Side-chain swaps in a nanobody against tRNA-specific adenosine deaminase

The target is tRNA-specific adenosine deaminase: MDDAFYMREALAEARLALSCGEIPVGAVVACGDRIIGRGHNTRSLGNSPLGHAELNALSDAAKKINSWRFDDCHIYVTLEPCVMCSGALVQCRVGRIVFGAEDPKAGGCASLYEIPHDPRMSHRCEVTGGVLAAECAELLRKFFEARRKTR

The starting nanobody, numbered sequentially along its chain: QVQLVESGGGMVQPGGSLRLSCAASGFIDDAYLMSWVRRAPGKGPEWVSTIFVSDGEPSYADSVKGRFTISRDNAKNTLYLQMNSLKPEDTALYYCTAIEFEDEDDDEGSTAYWGQGTQVTVSS

Predicted structure:
């Protein structure tokens, strides 16, 4: 299955977040043509710095495999991982990070920093951005636009 | 207080059809979007379909696209899900959700309302 397939699965997780009143960011962890973890943004009606889609997907995947390492796995996330999540992905030894929309304000993979490619880190992840970027960005735009149109 | 009550579930053979309803009461007139979410046995929640109140634009999960149709009757304050060509993998508890955005000074907050769910069982 190709990158677009997995990003559409991440988008489905993002829409689940939307259905729960959360910022619509979703992620899936794929290994050997299988999705082994899923997650979406969880704010819990307040700011939760740990409730990011990537971390939730990794936690879900960890429950399903007997390993904390994800060397042969790819993560697909609808928004560029922030600094926190970029560091976590490196620590989990994720093989490849695939994201949809860029995050110029907070992105740690390609925007503010390139944490997964930093030679000082003990592990490097492959990074690919822009997969279904227009769809990923549109979902975020509709969420924030809907908030501003309060009656 | 907003309340959502789903109905229309039942048992059906593969290839059959069902129409789910979600009756909304309370302050739902200001809802910004409504969705159907399902939970199959032994699995986590799965997004099925959403409709934005502002433009009525529907969206669907790939697994149901072309078979399911979401719609809303504003006069009856009711959300519908027409489910055609049902498959065993559609077996799940189906929930209706509605999102109401908060008028706060900061970026906070929406309130998500959930019904109790209606069971759909597709078996041969």
């Amino acid at each position: 299955m190709d990158d677009a397939f997995y990003m559409r699965e991440a988008l489905a997780e993002a829409r689940l977040a939307l259905s729960c009143g959360e910022i619509p960011v979703g992620a899936v962890v794929a290994c050997g043509d299988r999705i082994i973890g899923r997650g979406h943004n969880t704010r819990s009606l307040g700011n939760s710095p740990l409730g990011h889609a990537e971390l939730n997907a990794l936690s879900d995947a960890a429950k399903k495999i007997n390993s904390w390492r994800f060397d042969d796995c790819h993560i697909y996330v609808t928004l560029e991982p922030c600094v926190m999540c970029s560091g976590a992905l490196v620590q989990c030894r994720v093989g490849r990070i695939v994201f949809g929309a860029e995050d110029p304000k907070a992105g740690g993979c390609a925007s503010l920093y390139e944490i997964p490619h930093d030679p000082r880190m003990s592990h490097r992840c492959e990074v690919t951005g822009g997969v279904l970027a227009a769809e990923c960005a549109e979902l975020l735009r509709k969420f924030f636009e809907a908030r501003r149109k309060t009656r | 207080q907003v309340q959502l009550v789903e109905s229309g579930g039942g048992m059906v053979q593969p290839g059959g059809s069902l129409r789910l309803s979600c009756a909304a009461s309370g302050f739902i007139d200001d809802a910004y979007l409504m969705s159907w979410v399902r939970r199959a046995p032994g699995k986590g929640p799965e997004w099925v379909s959403t409709i934005f109140v502002s433009d009525g634009e529907p969206s669907y999960a790939d697994s149901v696209k072309g078979r399911f149709t979401i719609s809303r009757d504003n006069a009856k304050n009711t959300l519908y899900l027409q489910m055609n060509s049902l498959k065993p993998e559609d077996t799940a508890l189906y929930y209706c959700t509605a999102i109401e955005f908060e008028d706060e000074d900061d970026d906070e907050g929406s309130t998500a309302y959930w019904g109790q769910g209606t069971q759909v069982t597709v078996s041969s």

All structures and outcomes are computed rather than measured, with each effect drawn from comparing predicted interfaces.

Predicted affinity for the L33W+P58T variant goes up over the starting design. In CDR1, binder Leu33 rests against target Leu18. Trp33 keeps that contact, hydrogen bonds to the Leu18 backbone and reaches target Phe143 and Ala146. Binder position 58 has no steady contact either way, so the large indole is the likelier cause, though the swaps are not separated. This becomes the running best.

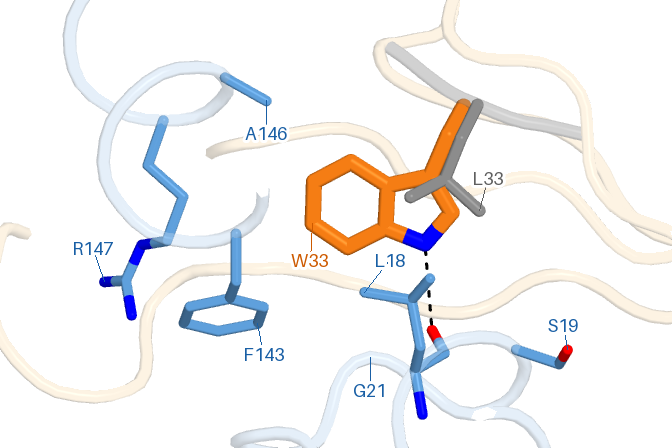
L33W near target Leu18, Phe143 and Ala146, with the old side chain gray, the new one orange and target residues blue. Throughout, dashed lines are the polar contacts of just the one model drawn; some don't hold up in repeat predictions, and the text doesn't count them.

Following F52N, predicted binding is reduced. In CDR2, binder Phe52 lies against target Leu18 and Lys142, while the small, polar Asn52 holds neither. Nearby packing shifts, and the binder loses its Trp33 hydrogen bond and the salt bridge from Asp55 to target Lys142.

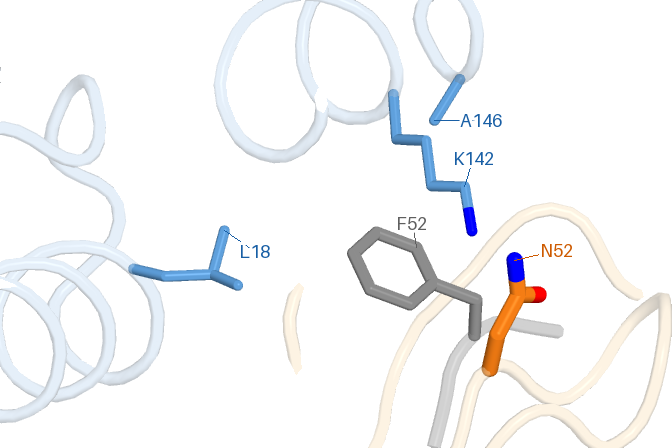
F52N beside target Leu18 and Lys142.

A112P is computed to be about neutral for binding. Alanine and proline both sit against target Cys20, so the ring seems to add little at this CDR3 position. The running best keeps alanine.

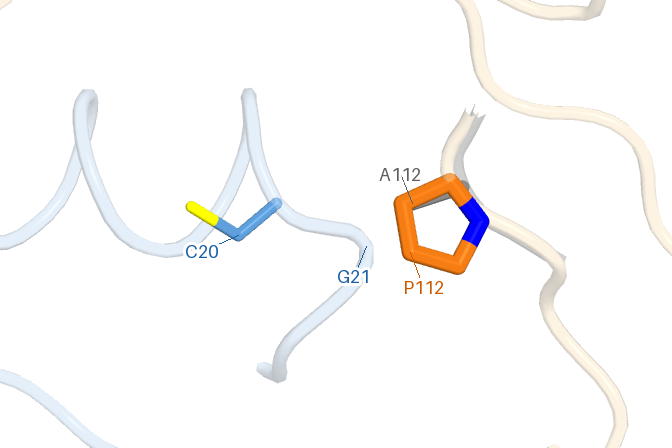
A112P beside target Cys20 and Gly21.

For F52D+S54M, predicted affinity goes down. Binder Asp52 forms a salt bridge with target Lys142 but gives up the ring's packing, and the hydrogen bonds from binder Trp33 and Thr97 disappear. Binder position 54 makes no lasting contact before or after. Charge pairing appears a poor substitute for the aromatic surface.

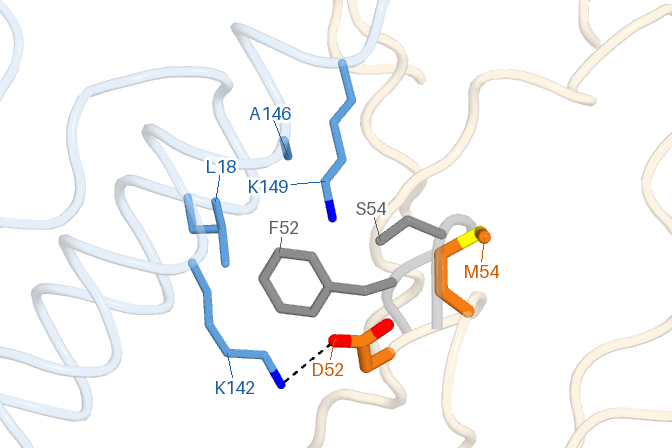
F52D+S54M with target Leu18, Lys142, Ala146 and Lys149.

With I99V, modelled binding is enhanced. In CDR3, binder Ile99 touches target Cys20 and Gly21, while the shorter Val99 touches only Gly21. A backbone hydrogen bond from binder Asp106 to target Arg147 also goes. These contacts do not explain the gain. The swap joins the running best.

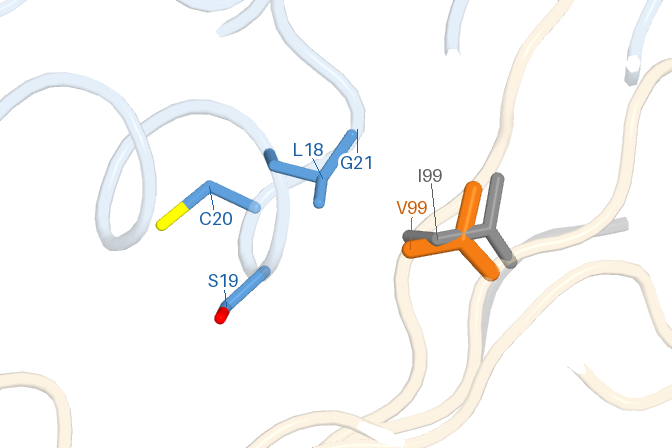
I99V beside target Leu18, Ser19, Cys20 and Gly21.

The computed effect of S59D+E104L is unfavorable for binding. Binder Ser59 hydrogen bonds to target Arg15, and Asp59 replaces that with packing and a salt bridge. In CDR3, Leu104 loses the backbone hydrogen bond that Glu104 makes to target Arg151. That loss or the cost of stripping water from aspartate may outweigh the new ion pair.

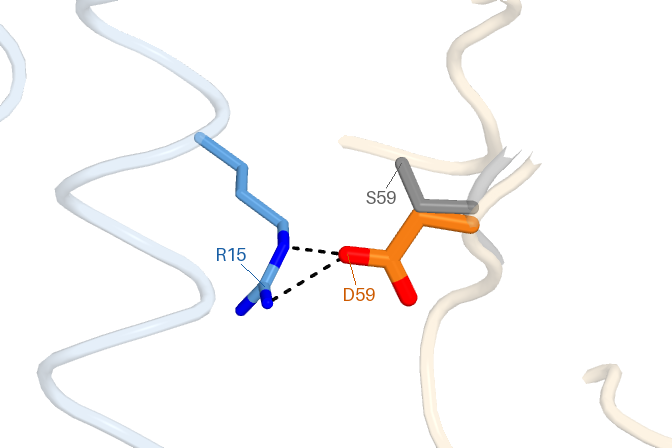
S59D beside target Arg15.

Predicted affinity for F52E+D107W falls sharply. Binder Glu52 lies along target Lys142 and pairs with its charge but leaves target Leu18, and the binder's Trp33 hydrogen bond and Asp55 salt bridge vanish. Binder Asp107 has no steady partner, and Trp107 only grazes target Arg43 and Arg147, probably offering little in return.

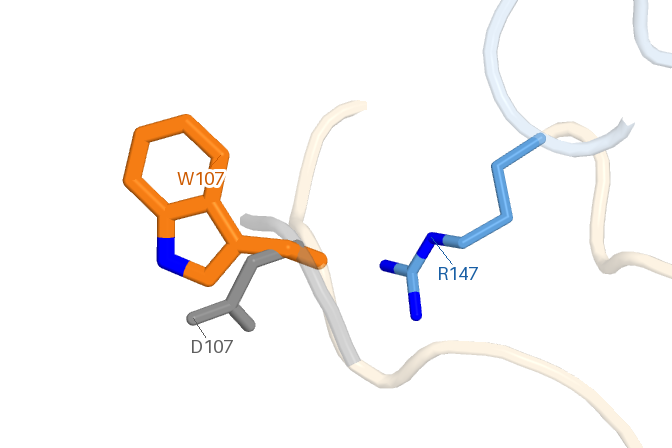
D107W near target Arg147.

Following V99Y+F101E, predicted binding is greatly reduced. Binder Tyr99 trades valine's contact with target Gly21 for packing and a hydrogen bond with target Arg147. Binder Glu101 keeps Phe101's contact with Arg147 but loses target Phe143, and binder Ser110 no longer bonds to the Gly21 backbone. Crowding and lost aromatic packing are both plausible causes.

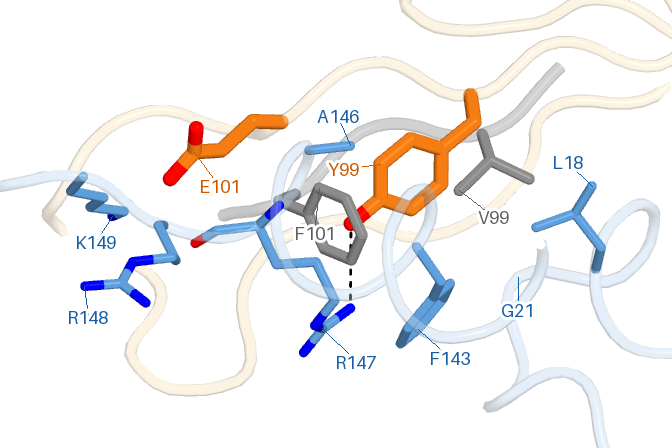
V99Y+F101E with target Gly21, Phe143 and Arg147.

W33S+S110D is modelled as unfavorable for binding. Binder Ser33 only brushes target Leu18, without the indole's hydrogen bond or broad packing. Binder Asp110 gains a salt bridge to target Arg147 and contact with Phe143, but touches target Gly21 without serine's hydrogen bond. Binder Thr97 also releases the target Ser19 backbone. The added charge pair apparently cannot cover these losses.

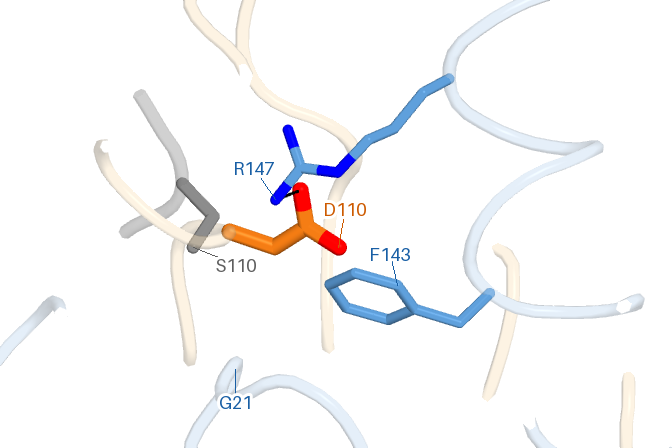
S110D with target Gly21, Phe143 and Arg147.

Expected affinity for E57Y+F101Y goes down. Binder Tyr57 still leans on target Lys142 but cannot form glutamate's salt bridge. Binder Tyr101 keeps target Arg147 and loses Phe143, perhaps because its hydroxyl suits that nonpolar spot poorly. Either swap could be responsible.

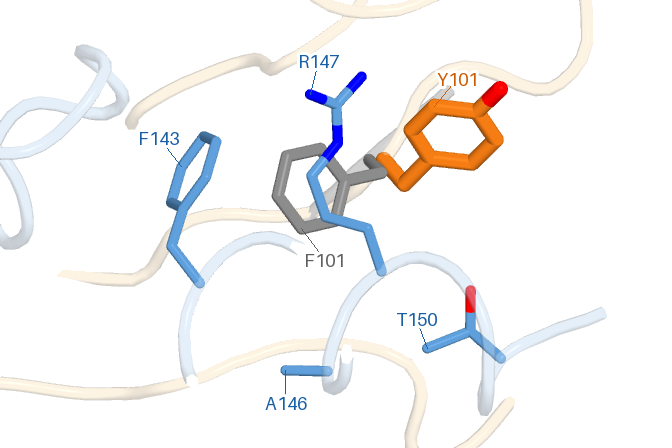
F101Y with target Phe143, Ala146, Arg147 and Thr150.

After T50I+A112Y, computed binding is much weaker. Binder Thr50 skims target Leu18 and Ser19, whereas Ile50 settles against Leu18. Binder Tyr112 meets target Cys20, as alanine does. The target Ser19 backbone switches its hydrogen bond from binder Thr97 to Trp114, and binder Tyr32 leaves target Thr150, suggesting that the extra bulk shifts the fit.

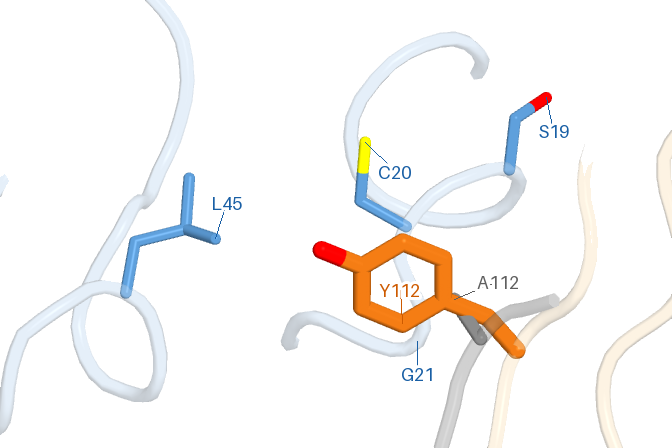
A112Y with target Ser19, Cys20, Gly21 and Leu45.

The predicted effect of F52K+D107E is strongly unfavorable for binding. Binder Lys52 loses the ring's contacts and may be repelled by target Lys142. Binder Trp33 again loses its hydrogen bond, along with its hold on target Phe143. Binder Glu107, replacing an unengaged aspartate, makes only glancing contact with target Arg43 and Arg147.

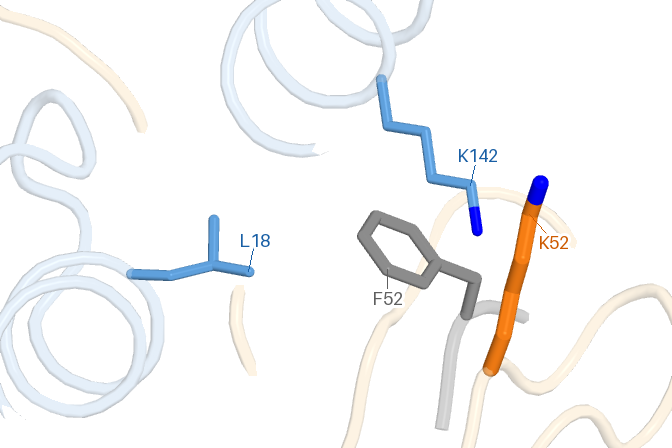
F52K beside target Leu18 and Lys142.

Modelled affinity for T97N+S110L drops steeply. Binder Asn97 preserves threonine's hydrogen bond to the target Ser19 backbone and adds packing there. Binder Leu110 covers target Gly21, Phe143 and Arg147 but has no hydroxyl to bond to the Gly21 backbone, and binder Trp114 moves from target Cys20 to Ser19. The added packing seems not to replace what is lost.

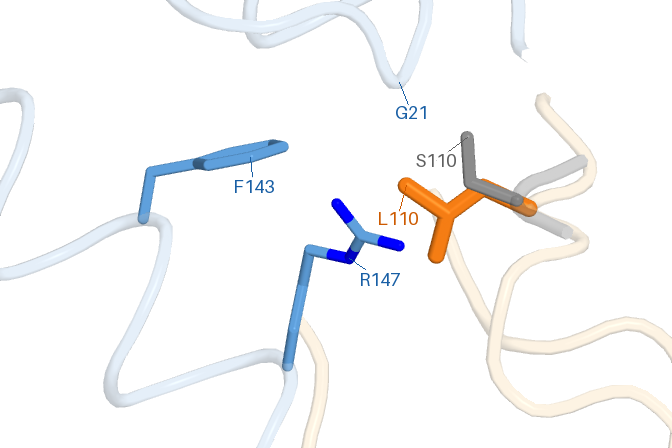
S110L with target Gly21, Phe143 and Arg147.

Following W33F+E108V, predicted binding is greatly reduced. Binder Phe33 retains target Leu18 and Phe143 but misses Ala146 and, lacking the indole NH, makes no hydrogen bond to the Leu18 backbone. Binder position 108 hardly reaches target Arg147 as either residue, which points to the missing tryptophan as the likelier cause.

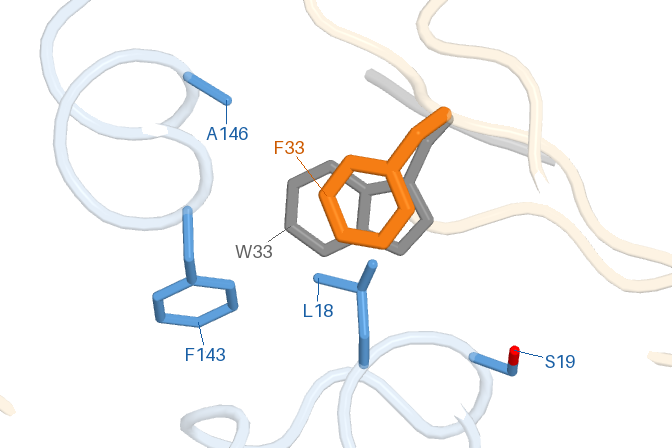
W33F with target Leu18, Phe143 and Ala146.

D106G+E108V is computed to be favorable for binding. Where binder Glu108 only grazes target Arg147, Val108 now nestles against Arg147, Thr150 and Arg151. Binder position 106 has no steady contact as aspartate or glycine. Since the same valine makes little contact in the previous variant, glycine's flexibility may let CDR3 bring it in, though retaining Trp33 may also matter. Both swaps enter the running best.

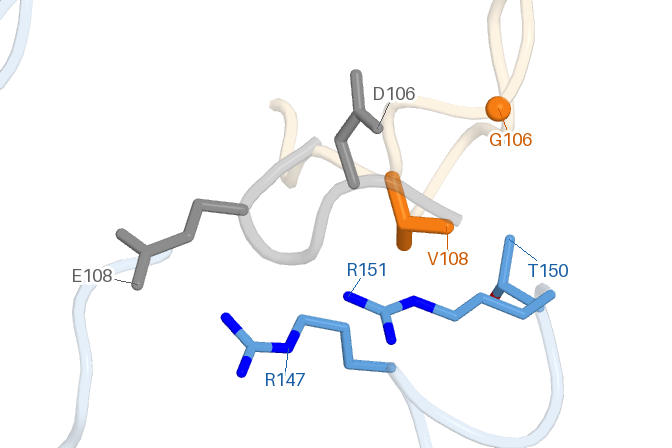
D106G+E108V with target Arg147, Thr150 and Arg151, the old binder laid onto the new pose.

The overall best carries L33W+P58T+I99V+D106G+E108V. It has a confidently modelled interface and is predicted to bind far better than the start.

Its sequence: QVQLVESGGGMVQPGGSLRLSCAASGFIDDAYWMSWVRRAPGKGPEWVSTIFVSDGETSYADSVKGRFTISRDNAKNTLYLQMNSLKPEDTALYYCTAVEFEDEDGDVGSTAYWGQGTQVTVSS

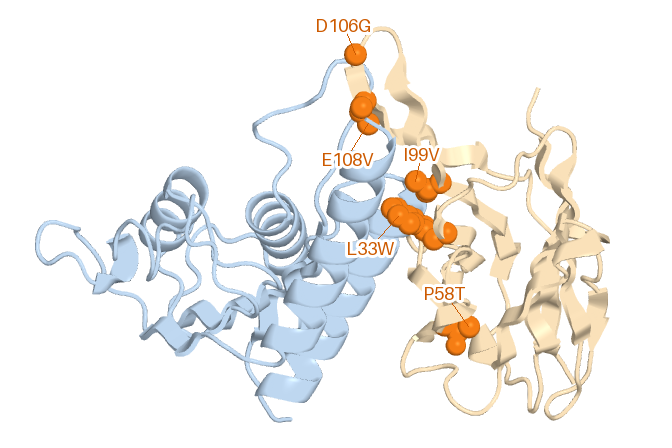
The final complex, with the target pale blue, the binder pale orange and side chains that differ from the start as orange spheres.

Against this target, the predictions favor aromatic binder residues over the patch formed by target Leu18, Lys142, Phe143 and Ala146: tryptophan at 33, which also donates a hydrogen bond, and phenylalanine at 52 and 101. Around target Ser19 to Gly21 they favor compact binder side chains, with Val99 and Ala112 for packing and Ser35, Thr97 and Ser110 for hydrogen bonds. Binder Val108, together with Gly106, adds packing on target Arg147, Thr150 and Arg151.

The favored design also keeps binder Asp55 and Glu57 paired with target Lys142, and binder Ser59 bonded to target Arg15. Its framework residues Val37, Pro45 and Trp47 cover target Leu16, though no swap tests them.

The predictions argue against polar or charged residues at binder position 52, smaller ones at 33, much added bulk near target Cys20 and Gly21, and salt bridges gained at the expense of aromatic packing or hydrogen bonds to the target backbone. Most of these preferences come from paired swaps, so the share belonging to each position remains an inference.